Target, a gluconate 2-dehydrogenase subunit 3 family protein: MDRRDFVRQVGLGLIATAVGGGSMLLTPRQARAQDAPFNVLKTDEVALLEAFAEVLLPGAAAAGVAHFIDYHLAQPPPDCLLMLRYLDIPPPYAPFYSSGLGNLEALSQRLYAQDFTGIDAAQRRALVASIVGGQPEGWQGFPAPLFYFALRSDAVDVVYGTEEGFEKLGVPYMAHIAPPSKW

Starting design, a 64-residue minibinder: SDFYKEFYRLLLELMESESDEERERIVRELLELVEESDLPEDIKREFRKIVYEMDEYQKEKNKQ

Computed backbone of the complex, before any changes:
């Protein structure tokens, strides 16, 4: 696959995954459905991220939000499609996610004495509501609303992601190779 | 590309607002920014939801 084909396929929301003993270009949804391995996120971080993203935007887990984020955490920053890049936040981005997920878990333990993945849907919603525009007691580091906004925005990209959507979000698209059916 | 930076900047101002008048002005600016953007309608709808959720949060906070 030449460089132009790769850029075009990334512009269609595809990610390169290690499935079937080789690298394949899949949508985040396809990568998740095939249990593609993770390169950056730990297993417990994946479960937590999916549960959190599902509260933010129903369907985000099945859409492959964890595979999308994991892939882009492994990319050189100029090629990263995560919201933090569009906000001009300096890389690396992996600590933002690990710290935010750690804060989320600590908050769940403080409020409910259980892991976030172990509390029920109403408890998850109440917890997430507390970080929408404010800083819950005990939340450390960057503002909790930034974690909410970044994750929700990444989830929007995955759930509603189309070639059109990525271009409107400022991701380069190489239309001269082959126009997508949705443009 | 400046949409996301401006949107987030206005969100920070919304979270720092101290009056209903200031909050309402910023919400209007956020909604105008979304409307004037070239984003697909489905995505505009999701960004409007973010604005409304933070507006509700800030309304409750300002009742203190």
């Amino acid at each position: 696959m030449d460089r132009r084909d790769f850029v075009r396929q990334v512009g269609l929301g595809l990610i390169a995954t290690a499935v079937g003993g080789g690298s394949m270009l899949l949508t985040p949804r396809q990568a998740r459905a095939q249990d593609a391995p993770f390169n950056v996120l730990k297993t417990d971080e994946v479960a937590l991220l999916e549960a959190f993203a599902e509260v933010l935007l129903p369907g985000a887990a099945a859409a492959g939000v964890a595979h999308f984020i994991d892939y882009h955490l492994a990319q050189p920053p100029p090629d990263c499609l995560l919201m933090l890049r569009y906000l001009d936040i300096p890389p690396p981005y992996a600590p933002f996610y690990s710290s935010g997920l750690g804060n989320l878990e600590a908050l769940s333990q403080r409020l409910y004495a259980q892991d976030f993945t172990g509390i029920d849907a109403a408890q998850r919603r109440a917890l997430v509501a507390s970080i929408v525009g404010g800083q819950p007691e005990g939340w450390q580091g960057f503002p909790a609303p930034l974690f909410y906004f970044a994750l929700r925005s990444d989830a929007v990209d995955v759930v509603y992601g189309t070639e059109e959507g990525f271009e409107k979000l400022g991701v380069p698209y190489m239309a001269h190779i082959a126009p997508p059916s949705k443009w | 590309s400046d949409f996301y930076k401006e949107f987030y900047r206005l969100l920070l101002e919304l979270m720092e607002s101290e009056s209903d008048e200031e909050r309402e002005r910023i919400v209007r600016e956020l909604l105008e920014l979304v409307e004037e953007s070239d984003l697909p309608e489905d995505i505009k709808r999701e960004f409007r939801k973010i604005v409304y959720e933070m507006d509700e949060y800030q309304k409750e906070k300002n009742k203190q």

The site was a mostly helical surface of the target. It included a hydrophobic patch around Met83, Tyr86, Leu87, Leu146 and Phe149, the charged residues Asp88 and Arg152, a loop from Val132 to Gly134, and a ledge formed by Val156 and Tyr160. The binder lay against it with helices 1 and 3. All structures and binding effects described here were computed, and none was measured.

## Mutant 1: Leu11Phe

Leu11, on the binder's helix 1, rested against the target's Phe149. With Leu11Phe included, the binder was predicted to underperform the starting design.

The new ring lay on the target's Tyr148 instead, and the pose shifted. The binder's Met15 lost the target's Gly133, its Met54 lost Tyr148, and its Tyr57 moved a backbone hydrogen bond from Gly134 to Gly133. The ring was probably too bulky for the space leucine had filled, and the change was dropped.

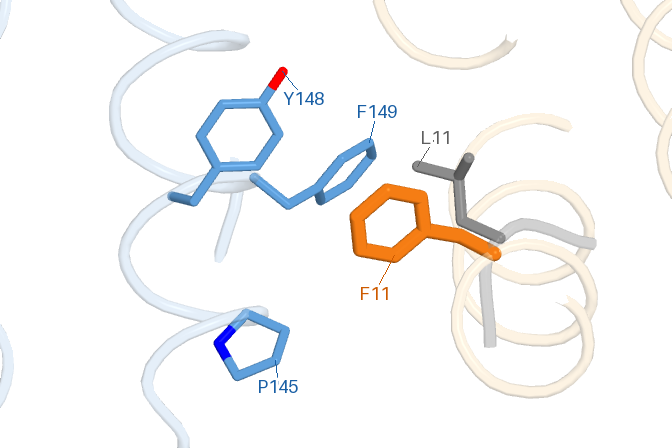
Leu11Phe near the target's Pro145, Tyr148 and Phe149, with the old side chain gray, the new one orange and target residues blue. These views use one predicted model apiece and draw its polar contacts as dashes; a bond that most other predictions lack is treated as absent in the text.

## Mutant 2: Met54Thr and Tyr57Phe

On helix 3, Met54 touched the target's Val132 and Tyr148, while Tyr57 lay over Gly133 and Gly134 and hydrogen-bonded to the Gly134 backbone. Under these two changes, predicted affinity went down.

Thr54 only grazed Val132, and Phe57 sat against Ala129, Val132 and Gly133 with no hydroxyl to offer. The binder shifted, and its Leu11 and Ile50 left the target's Phe149. Either threonine's short reach or the missing hydroxyl could have been responsible. Neither change was kept.

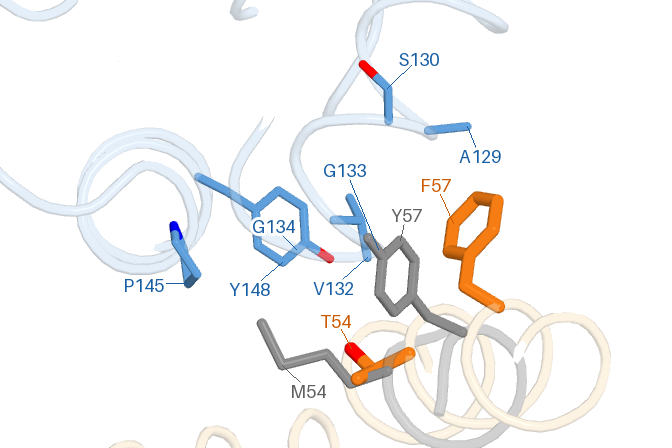
Met54Thr and Tyr57Phe beside the target's Val132, Gly133, Gly134 and Tyr148.

## Mutant 3: Asp42Asn

Asp42, near the start of helix 3, leaned on the target's Tyr160. The Asp42Asn mutant's predicted engagement with the target remained steady.

Asparagine, almost the same shape but uncharged, made the same contact, suggesting that the negative charge contributed little. Asp42 stayed.

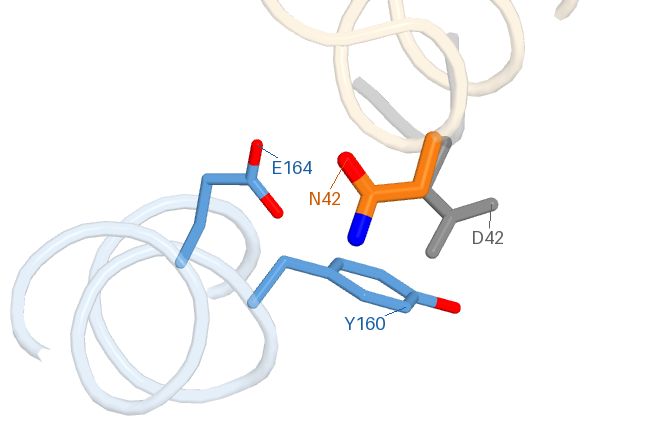
Asp42Asn with the target's Tyr160 and Glu164.

## Mutant 4: Leu39Ile and Tyr57Gln

Leu39, in a binder loop, had no lasting contact with the target, whereas Tyr57 covered the target's Gly133 and Gly134 and bonded to the latter's backbone. When the binder took on both changes, the computed result was essentially no change in binding.

Ile39 also stayed clear of the target, and Gln57 settled on Val132 in a shifted pose. The tyrosine and its hydrogen bond thus seemed replaceable, at least in this pairing. The changes were not carried forward.

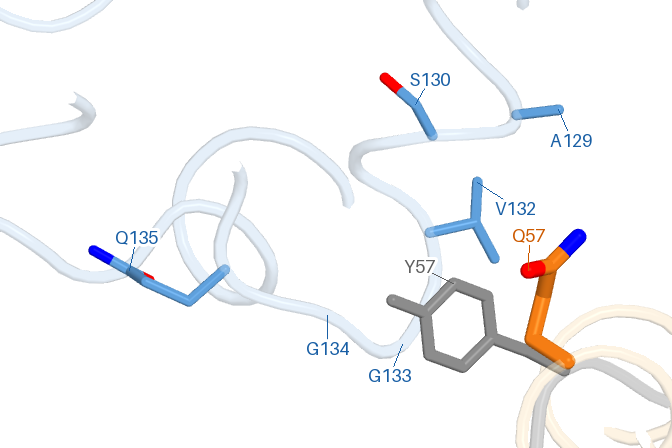
Tyr57Gln beside the target's Val132, Gly133 and Gly134.

## Mutant 5: Pro40Leu and Glu46Gln

The binder's loop residue Pro40 touched the target's Glu164. Glu46, on helix 3, formed a salt bridge with Arg152, lay against Val156 and Tyr160, and hydrogen-bonded to Tyr160. Compared with the starting design, still the best design so far, the predicted binding outcome was a loss.

Gln46 kept the Val156 and Tyr160 interactions but not the salt bridge. The pose moved, Leu40 met the target's Gln9 through packing and a backbone hydrogen bond, and the binder's Tyr57 lost its bond to Gly134. Removing the charge or freeing a loop that proline had stiffened might have explained the loss. Both changes were dropped.

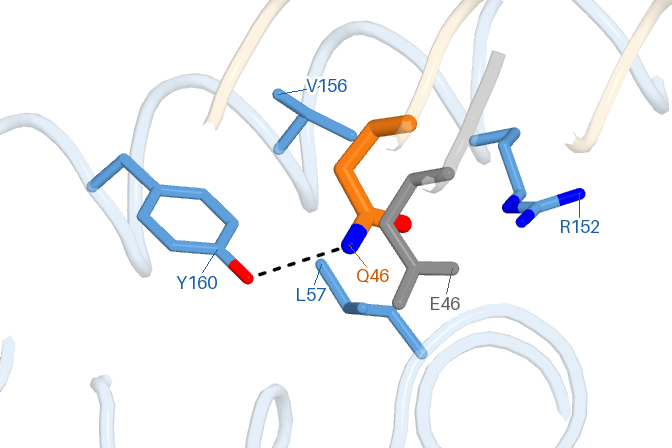
Glu46Gln among the target's Arg152, Val156 and Tyr160.

## Mutant 6: Lys5Arg and Glu53Arg

Lys5, on helix 1, touched the target's Leu87 and formed a salt bridge with Asp88. Glu53, on helix 3, paired with Arg152 and hydrogen-bonded to Tyr148. Carrying both arginines, the binder was expected to fall far behind the best design so far.

No reliable binding arrangement emerged. Lys5Arg preserved a charge, whereas Glu53Arg put a positive group where it would face the target's Arg152. Repulsion there was the likelier cause, although neither change was tested alone. Both were discarded.

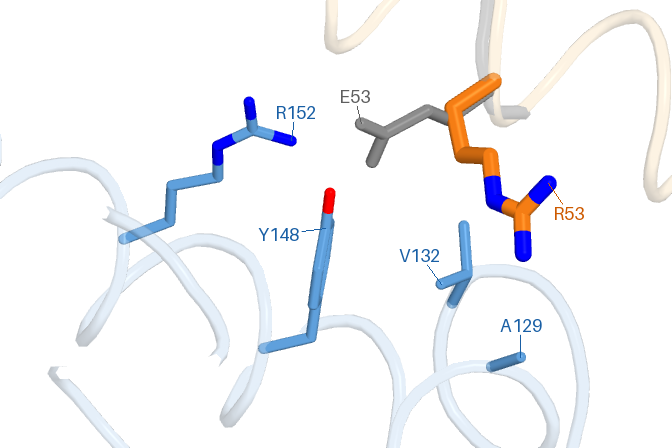
Glu53Arg, laid onto the earlier design's pose, near the target's Tyr148 and Arg152.

## Mutant 7: Glu53Asp

Here Glu53, the partner of the target's Tyr148 and Arg152, was changed by itself. Under Glu53Asp, computed affinity went up.

Asp53 kept both the hydrogen bond and the salt bridge. The binder's Tyr57 gained contacts with the target's Ser130 and Val132, while its Glu46 lost the bridge to Arg152. The shorter acid may have held the same partners with less flexibility and let this end of the helix sit closer. This became the best design so far.

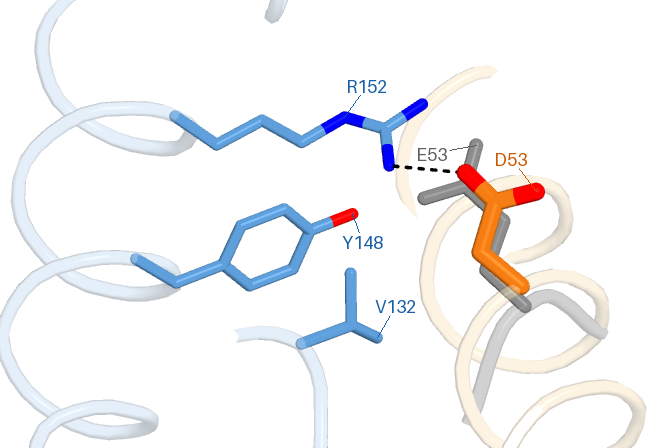
Glu53Asp with the target's Val132, Tyr148 and Arg152.

## Mutant 8: Ile43Val

Ile43, on helix 3, sat against the target's Val156 and Tyr160. The Ile43Val mutant's modelled engagement stayed about level with the best design so far.

Valine, one carbon smaller, still touched Val156 but no longer Tyr160. That extra reach apparently mattered little, and the design retained isoleucine at this step.

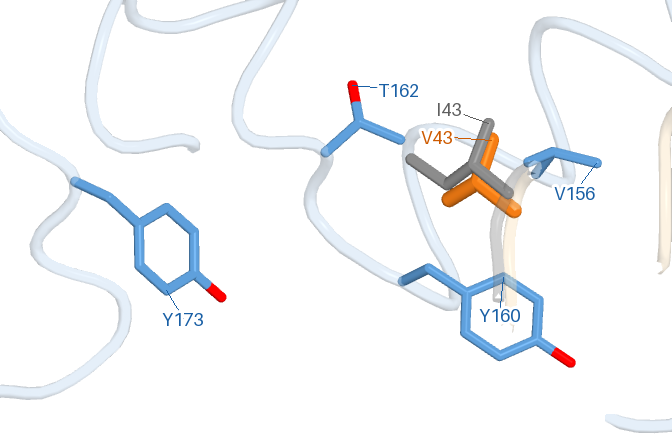
Ile43Val near the target's Val156 and Tyr160.

## Mutant 9: Tyr4Leu

Tyr4, early in helix 1, packed against the target's Met83 and Tyr86. When the binder took on Tyr4Leu, the predicted result was a large loss of binding.

The mutant could not be placed on the target with confidence. Leucine is hydrophobic, but it lacks tyrosine's length, flat ring and hydroxyl, so the patch probably needed more than a greasy side chain. Tyr4 was retained.

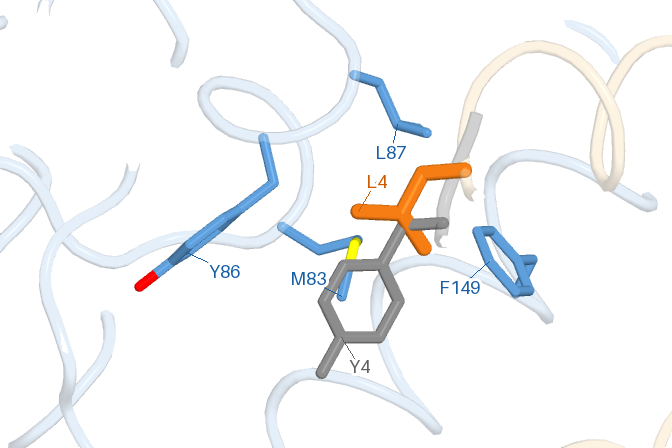
Tyr4Leu beside the target's Met83, Tyr86 and Leu87.

## Mutant 10: Phe47Tyr

Phe47, in the middle of helix 3, lay against the target's Phe149. Relative to the best design so far, the predicted binding outcome for Phe47Tyr was a gain.

The ring stayed on Phe149, and the added hydroxyl hydrogen-bonded to the target's Ser153, although the binder's Met54 lost touch with Tyr148. The benefit plausibly came from reaching a polar partner while preserving the aromatic packing. Tyr47 was carried forward alongside Asp53.

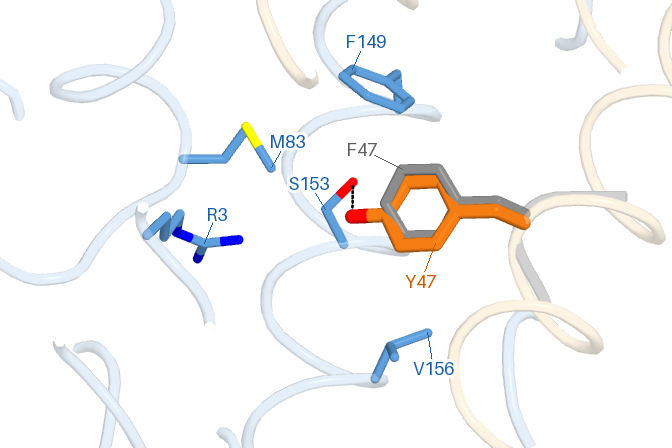
Phe47Tyr with the target's Phe149 and Ser153.

## Mutant 11: Asp42Glu

The binder's Asp42 still rested on the target's Tyr160. With Asp42Glu included, the binder was expected to do worse than the best design so far.

Glu42 touched the same tyrosine, and farther along the helix Met54 lost the target's Gly133. These contacts did not readily explain the decline, though the longer side chain may have fitted less well. Aspartate stayed.

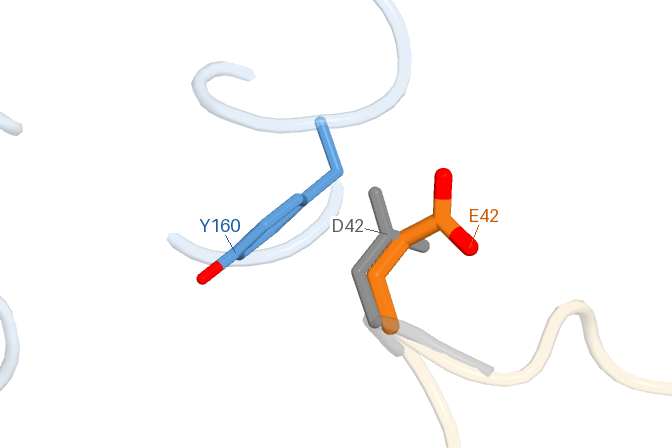
Asp42Glu against the target's Tyr160.

## Mutant 12: Tyr8Asn and Tyr57Lys

Tyr8, on helix 1, nestled among the target's Leu87, Leu146 and Phe149. Tyr57 by now covered Ser130 and Val132 through Gly134, with its hydrogen bond to the Gly134 backbone. Under these changes, predicted affinity dropped sharply.

No trustworthy pose was found. A small polar asparagine would have left the hydrophobic patch poorly covered, and position 57 had tolerated glutamine in mutant 4, so suspicion fell mainly on Tyr8Asn. A penalty from the lysine could not be excluded, and both were rejected.

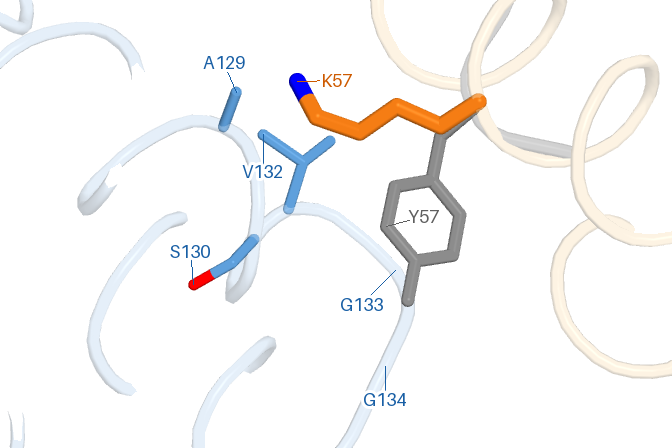
Tyr57Lys, laid onto the earlier design's pose, by the target's Ser130, Val132, Gly133 and Gly134.

## Mutant 13: Ile43Val and Met54Gln

On helix 3, Ile43 touched the target's Val156 and Tyr160, and Met54 touched Val132 and Gly133. This mutant's engagement with the target was predicted to intensify.

The pose shifted, with Val43 reaching both Val156 and Tyr160 and Gln54 resting on Val132. The binder's Tyr4 also gained the target's His176. Ile43Val alone had been neutral in an earlier background, which hinted at a role for Gln54 or for the combination. Glutamine keeps roughly methionine's reach, unlike threonine, and the pair may have allowed better seating. Both changes joined the best design so far.

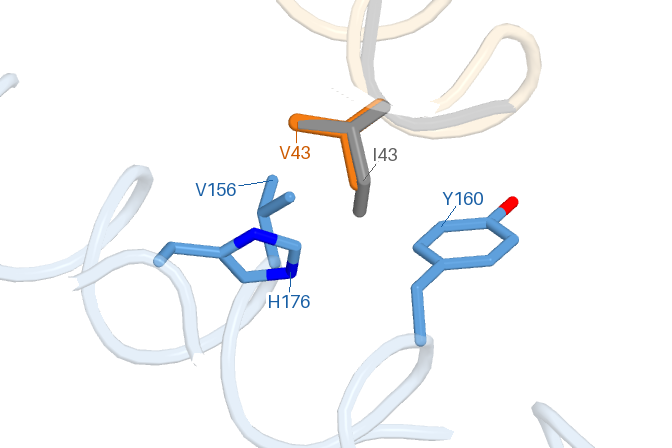
Ile43Val, with the old binder laid onto the new pose, near the target's Val156, Tyr160 and His176.

## Mutant 14: Tyr8Phe

The binder's Tyr8 still lay among the target's Leu87, Leu146 and Phe149. When the binder took on Tyr8Phe, the modelled result was weaker binding.

Phe8 kept those neighbors and added Pro145. Elsewhere, however, the binder's Tyr4 lost the target's His176, Leu11 lost Phe149, and Tyr57 lost its bond to Gly134. The hydroxyl had no evident hydrogen-bond partner on the target, but it may have helped position the ring and its helix. Tyrosine was kept.

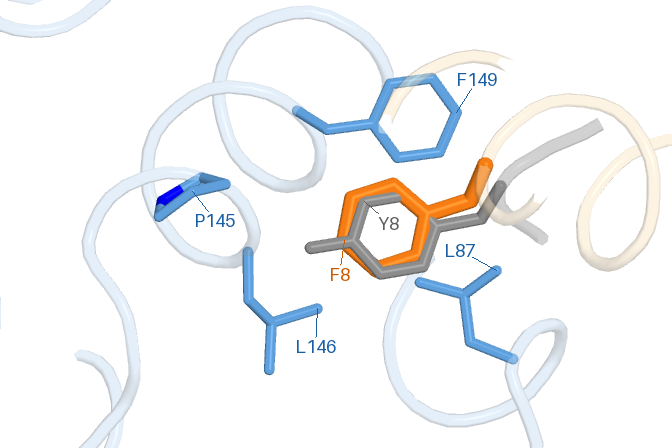
Tyr8Phe among the target's Leu87, Pro145, Leu146 and Phe149.

## Mutant 15: Asp42Pro

The binder's Asp42 now touched the target's Leu169 as well as Tyr160. Against the best design so far, the predicted binding outcome for Asp42Pro was a wash.

Pro42 kept only Tyr160, and the binder's Tyr4 lost His176. Proline is often tolerated in a helix's first turn, which may explain why it cost nothing evident. It was not adopted.

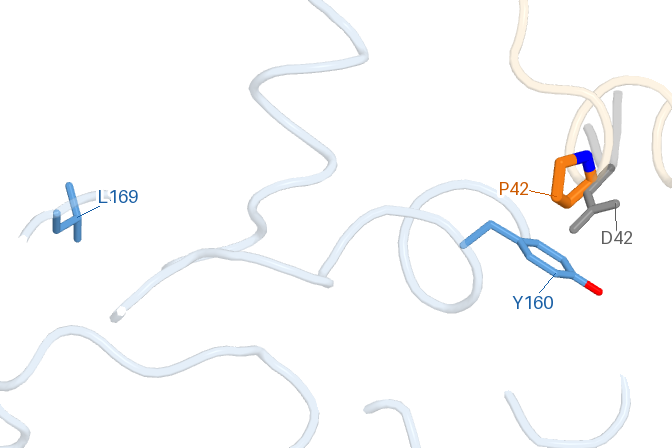
Asp42Pro with the target's Tyr160 and Leu169.

## What the target wanted

The best design overall was mutant 13, carrying Ile43Val, Phe47Tyr, Glu53Asp and Met54Gln: SDFYKEFYRLLLELMESESDEERERIVRELLELVEESDLPEDVKREYRKIVYDQDEYQKEKNKQ

It was predicted to bind far better than the start, with a confidently modelled interface. There, the binder's Tyr4 also hydrogen-bonded to the target's His176 backbone, and Asp53 kept its salt bridge to Arg152 but not its bond to Tyr148.

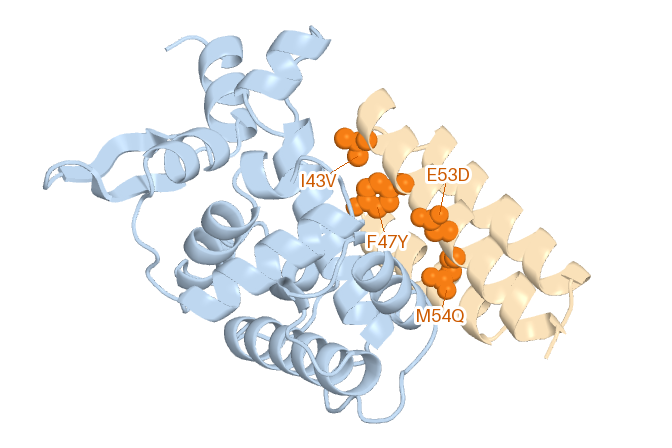
The whole final complex, with the target pale blue, the binder pale orange and side chains that differ from the start as orange spheres.

On helix 1, the predictions favored tyrosines at binder positions 4 and 8 to cover the target's hydrophobic patch, and leucine at 11 against Phe149. The binder's Phe7 and Ile50 also packed on Phe149, and Met15 on Gly133 and Pro145, though these three were never varied. Lys5 paired with the target's Asp88.

On helix 3, they favored a tyrosine at 47 that reached the target's Ser153 and a short acid at 53 facing Arg152. Valine at 43 with glutamine at 54 suited the target's Val156 and Val132, respectively, while Glu46 hydrogen-bonded to Tyr160. Position 42 accepted aspartate, asparagine or proline, and Tyr57 fitted the target's glycine loop without appearing essential.

The predictions argued against leucine at binder position 4, phenylalanine at 8 or 11, and glutamate at 42. With less certainty, because these came in paired changes, they also warned against a small polar residue at 8 and a positive charge opposite the target's Arg152.